Researcher: We start from a nanobody directed at the preprotein translocase subunit SecB from Moraxellaceae.

Target: MNIQLISTKAVAIDLSPLEDILEGDMENETNFSFDFNPVFDDNLEFANKFLVAYFGEMRSYKEQFECKVVYIAEFEVDETITSDFLKGNFALINAPAIGYPYFRAFYSNFLLNAGYEPKILPTINFVQLRDDKLKEMDKHPEA

Starting nanobody: DVQLQASGGGSVQAGGSLRLSCVASQNTFRLFNMGWYRQVPGSQRERVALIIADEEKYAGSVEGRFTISRDNAKNSIYLQMNNLKPEDSAVYYCRAEYRRYYWGQGTQVTVSS

Predicted structure:
């Protein structure tokens, strides 16, 4: 199965002053957290496309900001996909890993253009995140 | 935590319409991907409609009859359900997604022949 990244879009951005201090904010200059979810439209049984939603949150005590980004990557595959696809490695590892560098680059460039110091976002263990996603899907089969 | 309040369920004859509403408690509502799900007793929850990346996505069984919409100023999503059928009878749940999934309490929809 070949997977192609078709497009990306930042669909929501919330950049705001750091109003509350959380545990750990002052010990690290920057704190970043990340998650993702694949999205499949199972009313399109002959569909060959799906989305990955990326969620990034950054807090900087030094620069006194918090930034939240929701980013969407669209993928196309070379065969028809089914509802079980969302539990497979293509949806939970391969595609998220392909789209993440675009999300990372957008995030870093956005903050730089907004006047903040350059940020290097971390590498992500998508195998570990896949395991977490499978547990959530078992609790809510269509989630 | 995000709290979701769904409303608008009720009883209606086949062919009728209902409009469901879901209000979120979160000020950053625009960051959330939103959707409607439904469940009949003894079955898994099934996806009915989603709004993500300005796109509306629908289950095949409701496409053309149901419309999902979003009002960020009111922290709300809606489900307009037209031409209702008895098989649409279920408990309807709204769901918000931002990293995790948050579920509203269900609202019952009953469609009689």
């Amino acid at each position: 199965m070949n997977i192609q990244l078709i497009s990306t879009k930042a669909v929501a951005i919330d950049l705001s002053p750091l109003e509350d201090i959380l545990e750990g904010d002052m010990e690290n200059e920057t704190n970043f957290s990340f998650d993702f979810n694949p999205v499949f439209d199972d009313n399109l049984e002959f569909a060959n496309k799906f989305l990955v939603a990326y969620f990034g949150e950054m807090r900087s005590y030094k620069e006194q900001f918090e930034c939240k980004v929701v980013y969407i990557a669209e993928f196309e595959v070379d065969e028809t996909i089914t509802s079980d696809f969302l539990k497979g490695n293509f949806a939970l590892i391969n595609a998220p890993a392909i789209g993440y560098p675009y999300f990372r680059a957008f995030y870093s460039n956005f903050l730089l253009n907004a006047g903040y110091e350059p940020k290097i976002l971390p590498t992500i263990n998508f195998v570990q995140l896949r395991d977490d996603k499978l547990k959530e899907m078992d609790k809510h089969p269509e989630a | 935590d995000v709290q979701l309040q769904a409303s608008g369920g009720g009883s209606v004859q086949a062919g009728g319409s209902l409009r469901l509403s879901c209000v979120a408690s979160q000020n950053t509502f625009r960051l959330f991907n939103m959707g409607w799900y439904r469940q009949v007793p003894g079955s898994q929850r099934e996806r009915v409609a989603l709004i993500i990346a300005d796109e509306e996505k629908y289950a095949g069984s409701v496409e053309g009859r149901f419309t999902i919409s979003r009002d960020n100023a009111k922290n709300s999503i809606y489900l307009q359900m037209n031409n209702l059928k008895p098989e649409d009878s279920a408990v309807y749940y709204c769901r918000a997604e931002y990293r995790r999934y948050y579920w509203g309490q269900g609202t019952q929809v009953t469609v009689s022949s």

How does it sit?

Modeller: All structures and binding effects here are computed predictions, not measurements. Numbering is sequential along each chain, not an antibody scheme.

The binder lies across the target's strands. In CDR1, Arg30 forms a salt bridge with target Asp14, and Leu31 rests against target Ala12, Asp14, Lys68 and Val70. In CDR2, Ile52 meets target Val39, Leu51 and Ile72. In CDR3, Glu97, Tyr98 and Arg99 surround target Phe55. Framework Arg47 pairs with target Asp42. Each step is compared with the parent sequence, the best design so far.

Researcher: What do p.Arg95Lys, p.Tyr98Arg and p.Tyr101Gly do in CDR3?

Modeller: The variant scores below the parent sequence. Binder Arg95 and Tyr101 only graze the target, but Tyr98 covers target Phe55 and Val70 and hydrogen-bonds to Glu57. Losing that ring may matter, though the new complex is too uncertain to assign contacts.

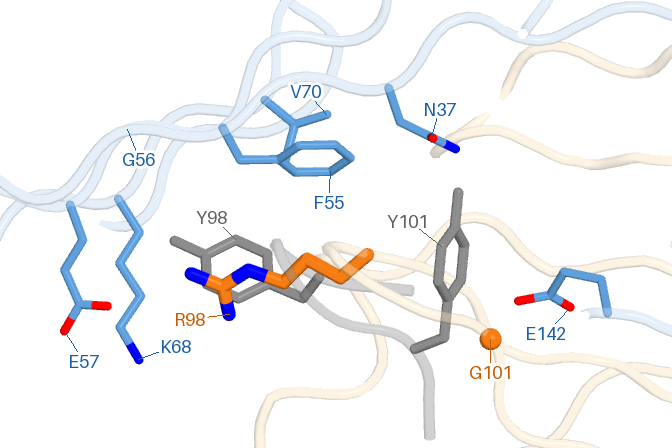
p.Tyr98Arg and p.Tyr101Gly near target Asn37, Phe55 and Glu57, with old side chains gray, new ones orange and target residues blue. Each close-up shows one of several predicted models, with close polar atoms joined by dashes; only those that persist from model to model count as bonds in the text.

Researcher: What about p.Leu31Phe, p.Glu97Gly and p.Tyr98Asp?

Modeller: The predicted effect is negative, with no reliable placement. Glycine cannot keep binder Glu97's side-chain hydrogen bond to target Asn37, and aspartate could repel target Glu57. The enlarged CDR1 side chain cannot be judged separately.

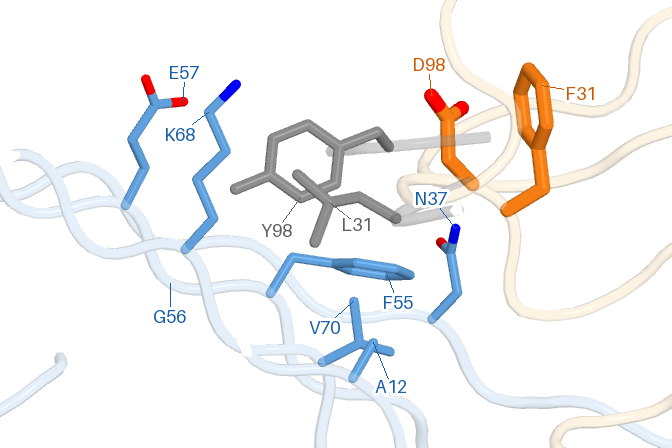
p.Tyr98Asp and p.Leu31Phe near target Ala12, Phe55, Glu57 and Val70.

Researcher: And p.Leu31Met, p.Arg99Val and p.Tyr101Glu?

Modeller: This ranks lower. Binder Arg99 has a hydrogen bond to target Ser33 and a salt bridge with Glu57, neither possible for valine. Without a dependable pose, the cause stays open.

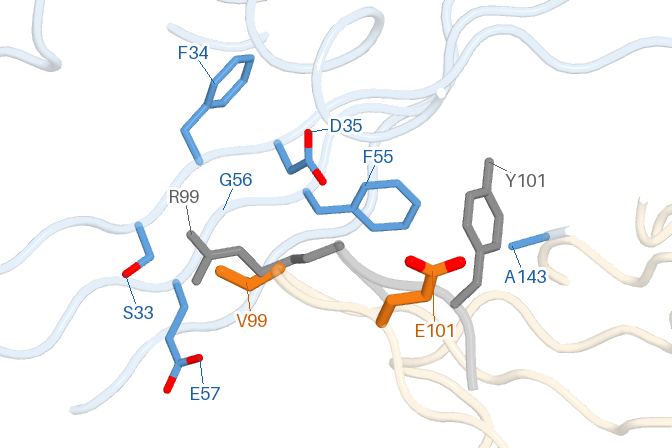
p.Arg99Val and p.Tyr101Glu near target Ser33, Asp35, Phe55 and Glu57.

Researcher: How does the step with p.Ile52Lys, p.Arg99Tyr and p.Tyr101Pro fare?

Modeller: It scores below the parent sequence, and its placement is uncertain. Lysine brings a charge where binder Ile52 meets greasy target side chains, and proline may distort CDR3. Either could contribute.

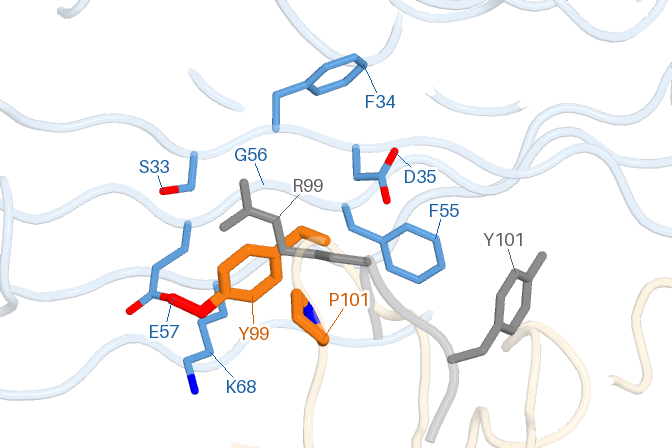
p.Arg99Tyr and p.Tyr101Pro near target Ser33, Phe55 and Glu57.

Researcher: What comes of p.Tyr58Trp, p.Glu97Tyr and p.Tyr101Asp?

Modeller: The ranking is about level, so the parent sequence stays. Binder Trp58 reaches target Leu51, and Asp101 hydrogen-bonds to target His140, where both tyrosines made only glancing contacts. Binder Tyr97 still touches target Asn37 and Phe55 but lacks glutamate's hydrogen bond. The pose shifts, adding salt bridges to target Lys9 and Glu74 while losing contacts with Asp41 and Asn43. Gains and losses seem to cancel.

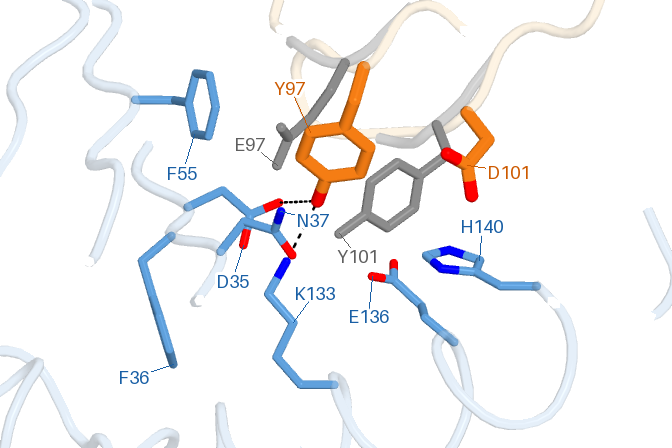
p.Glu97Tyr and p.Tyr101Asp near target Asn37, Phe55 and His140.

Researcher: What happens with p.Leu31Ser, p.Glu97Lys and p.Arg99Lys?

Modeller: The predicted effect is strongly negative. Serine removes most of binder Leu31's nonpolar surface, the charge beside target Asn37 reverses, and lysine offers fewer hydrogen bonds than arginine. No trustworthy pose shows which matters most.

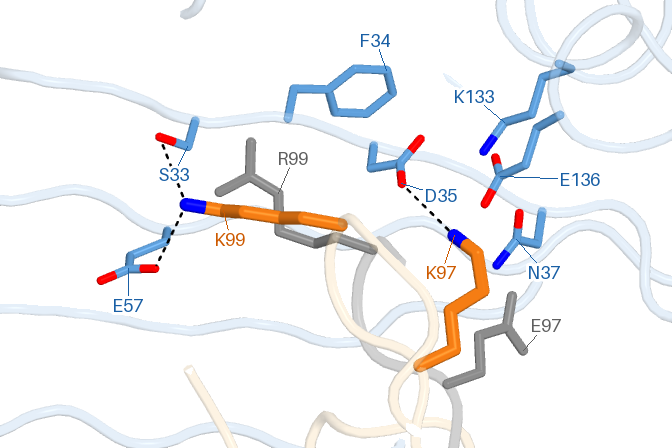
p.Arg99Lys and p.Glu97Lys near target Ser33, Asp35, Asn37 and Glu57.

Researcher: And p.Leu31Asn, p.Tyr98Ser and p.Arg99Tyr?

Modeller: These rank lower, with the binder's position unresolved. Binder Leu31 and Tyr98 both cover target Val70, and smaller polar replacements plausibly leave it exposed.

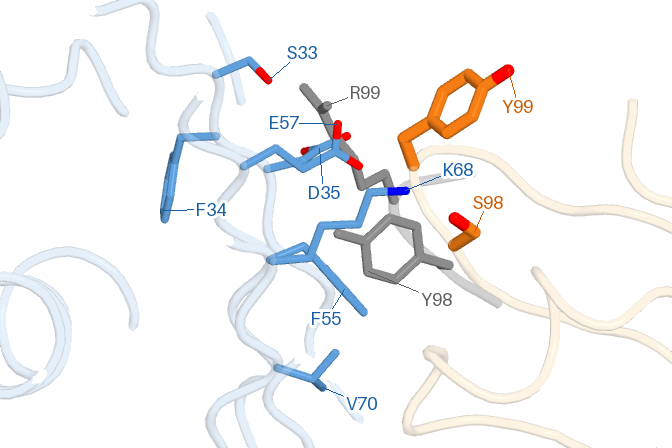
p.Arg99Tyr and p.Tyr98Ser laid onto the parent sequence's pose, near target Phe55, Glu57 and Val70.

Researcher: What about p.Leu31Thr, p.Ala59Leu and p.Arg99Leu?

Modeller: The result scores below the parent sequence. Binder Ala59 hardly reaches target Asn43, so shortening Leu31 or removing Arg99's polar contacts seems a likelier cause, but the pose is too doubtful to tell.

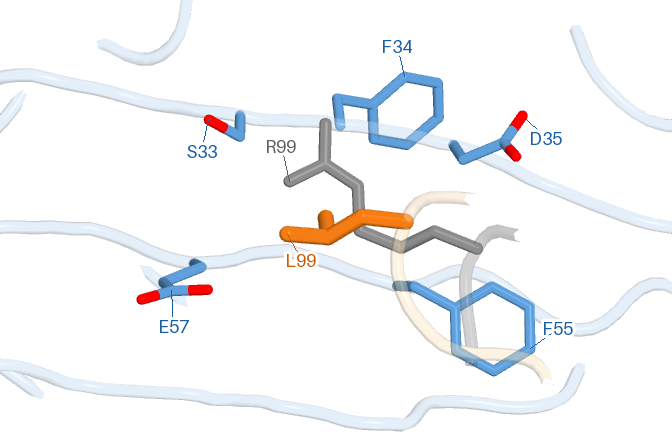
p.Arg99Leu near target Ser33, Asp35, Phe55 and Glu57.

Researcher: How do p.Leu50Met, p.Tyr98Phe and p.Tyr101Leu compare?

Modeller: They rank lower, without a settled pose. Binder Leu50 and Tyr101 only brush target Val39 and Asn37, respectively, and phenylalanine keeps Tyr98's ring while dropping its hydroxyl. The contacts do not clearly explain this result.

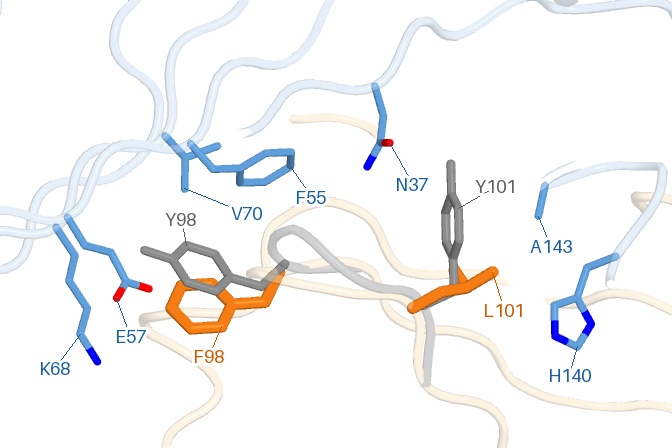
p.Tyr98Phe and p.Tyr101Leu laid onto the parent sequence's pose, near target Asn37, Phe55 and Glu57.

Researcher: What do p.Asn33Met, p.Glu56Ile and p.Arg99Thr do?

Modeller: The variant scores far above the parent sequence and replaces it. Binder Met33 lies against target Asn37 and Phe55, where asparagine made little contact. Binder Thr99 gives up the salt bridge and nestles against target Ser33, Phe34 and Phe55. Binder position 56 has no steady contact before or after. Elsewhere, binder Ile52 moves from target Val39 to Phe55 and Val70, and binder Thr28 hydrogen-bonds to target Lys68. Closer packing around target Phe55 may explain the gain, though no substitution is isolated.

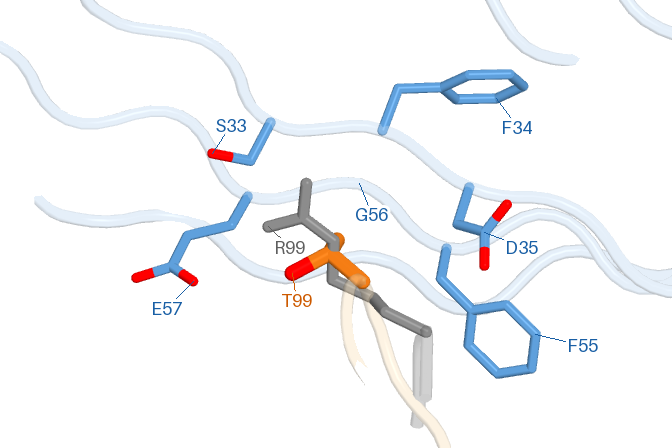
p.Arg99Thr near target Ser33, Phe34, Phe55 and Glu57.

Researcher: From there, what about p.Thr28Ser, p.Arg30Thr and p.Leu31Pro in CDR1?

Modeller: The predicted effect is large and negative, leaving no credible pose. Threonine cannot make binder Arg30's salt bridge with target Asp14. Proline may bend the loop that holds the binder's contacts with target Ile13, Lys68 and Val70.

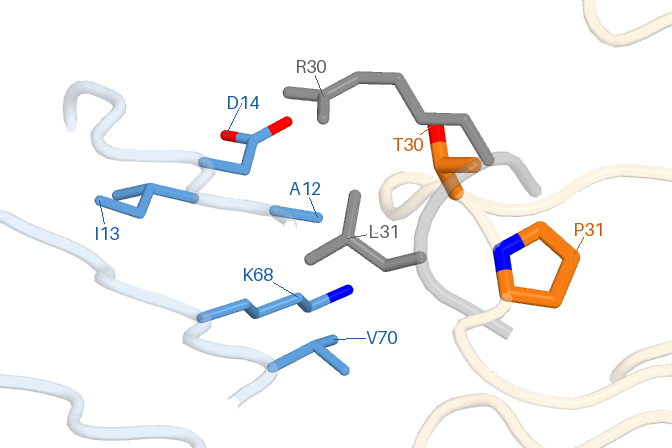
p.Leu31Pro and p.Arg30Thr laid onto the parent sequence's pose, near target Ile13, Asp14 and Lys68.

Researcher: And p.Thr28Asn, p.Ile52Glu and p.Lys57Tyr?

Modeller: This ranks much lower. Burying glutamate where binder Ile52 meets target Phe55 and Val70 is probably costly. The other substitutions alter side chains touching target Lys68 and the Val39 to Asp41 stretch, but the placement is too unreliable to assess them.

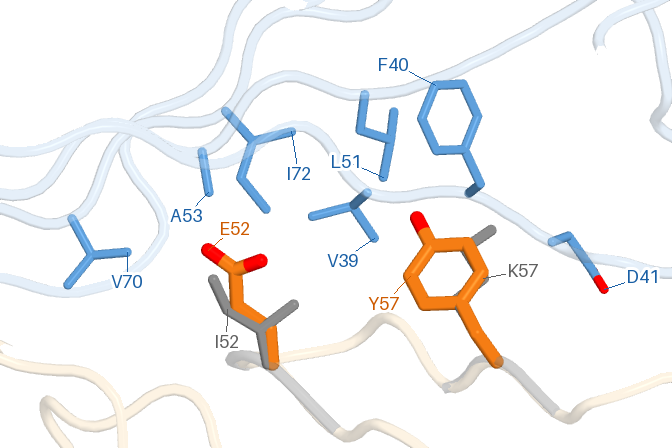
p.Lys57Tyr and p.Ile52Glu laid onto the parent sequence's pose, near target Val39, Asp41 and Val70.

Researcher: What follows from p.Leu31Phe, p.Lys57Phe and p.Glu97Gln?

Modeller: The predicted effect is positive, and all three carry forward. Binder Phe31 keeps leucine's contacts and adds target Ala12 and Ile13. Binder Phe57 keeps lysine's and adds target Leu51. Binder Gln97 retains the hydrogen bond to target Asn37 and gains others to Asp35 and the Phe36 backbone, presumably because an amide can donate as well as accept. The design gains despite losing binder Arg30's salt bridge and Thr28's hydrogen bond. The earlier setback containing p.Leu31Phe may therefore reflect its companions or background.

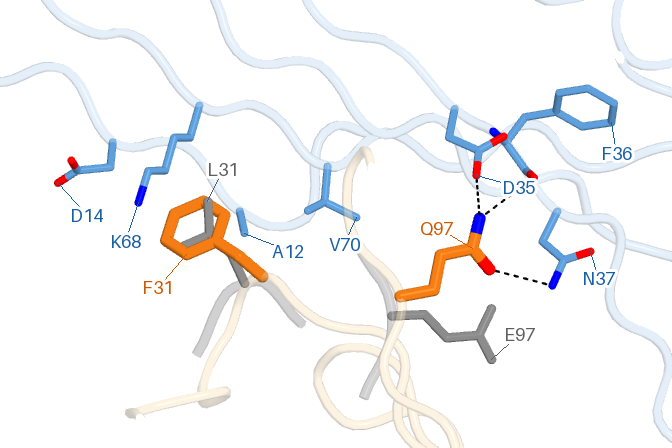
p.Leu31Phe and p.Glu97Gln near target Ala12, Asp35, Phe36 and Asn37.

Researcher: How about p.Phe57Tyr, p.Arg95Ser and p.Tyr98Glu?

Modeller: That scores far below the parent sequence, with no dependable pose. Serine removes the salt bridge binder Arg95 now makes with target Glu136, and tyrosine adds a hydroxyl near target Val39 and Leu51. My main suspect is glutamate, which swaps the ring over target Phe55 for a negative charge beside Glu57.

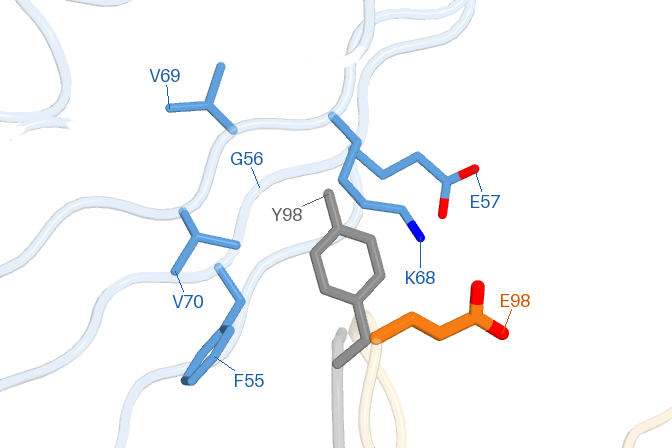
p.Tyr98Glu near target Phe55, Glu57, Lys68 and Val70.

Researcher: What do p.Met33Ser, p.Arg95Leu and p.Tyr98Phe give?

Modeller: The variant ranks higher and becomes the parent sequence. Binder Ser33 keeps contact with target Phe55 but not Asn37, and Leu95 loses arginine's contacts with target Glu136 and Met137. Binder Phe98 stays against target Phe55, Glu57 and Lys68, without tyrosine's hydrogen bonds to the target backbone. These local losses do not explain the gain. The framework may help: binder Gln39 and Ser43 gain hydrogen bonds to target His140, although binder Arg47 loses its salt bridge.

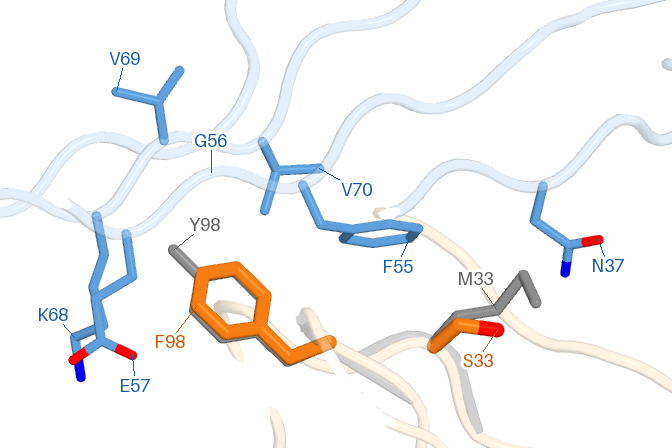
p.Tyr98Phe and p.Met33Ser near target Asn37, Phe55, Glu57 and Lys68.

Researcher: And p.Leu50His, p.Phe98Leu and p.Tyr101Asn?

Modeller: The predicted effect is strongly negative. Binder position 50 remains marginal. Binder Leu98 touches only target Phe55, losing Gly56, Glu57 and Lys68. Binder Asn101 hydrogen-bonds to target Glu136 but loses tyrosine's bond to Lys133 and contact with Met137. Some framework contacts with target His140 also vanish. The smaller side chains apparently cannot span what the rings cover.

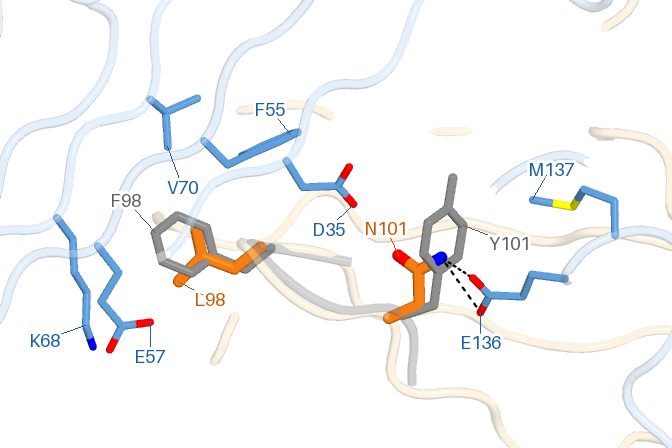
p.Phe98Leu and p.Tyr101Asn near target Phe55, Glu57, Glu136 and Met137.

Researcher: Which design is best overall?

Modeller: The one carrying p.Leu31Phe, p.Asn33Ser, p.Glu56Ile, p.Lys57Phe, p.Arg95Leu, p.Glu97Gln, p.Tyr98Phe and p.Arg99Thr. It ranks far higher than the start, with a confidently predicted interface.

Final sequence: DVQLQASGGGSVQAGGSLRLSCVASQNTFRFFSMGWYRQVPGSQRERVALIIADEIFYAGSVEGRFTISRDNAKNSIYLQMNNLKPEDSAVYYCLAQFTRYYWGQGTQVTVSS

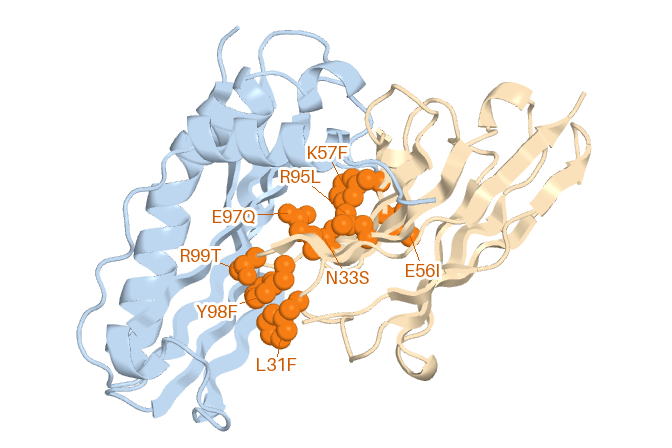
The whole final complex, with the target pale blue, the binder pale orange and side chains differing from the start as orange spheres.

Researcher: What does this target want from a binder?

Modeller: The predictions favor nonpolar coverage of its strands. That means an aromatic ring at binder 98 over target Phe55, phenylalanine at 31 against target Ala12 and Val70, phenylalanine at 57 beside target Val39 and Leu51, and isoleucine at 52. Compact threonine at binder 99 fits beside target Phe34, while glutamine at 97 supplies hydrogen bonds to target Asp35, Phe36 and Asn37. Binder Arg30 holds the target's Ile13 backbone.

A second patch, from target Lys133 to Pro141, takes binder Tyr101 and framework residues including Gln39, Arg45 and Trp103. The starting salt bridges appear dispensable.

Because substitutions come in groups, individual preferences remain inferences. The predictions argue against charge at binder 52, proline or small polar residues at 31, and any nonaromatic side chain at 98.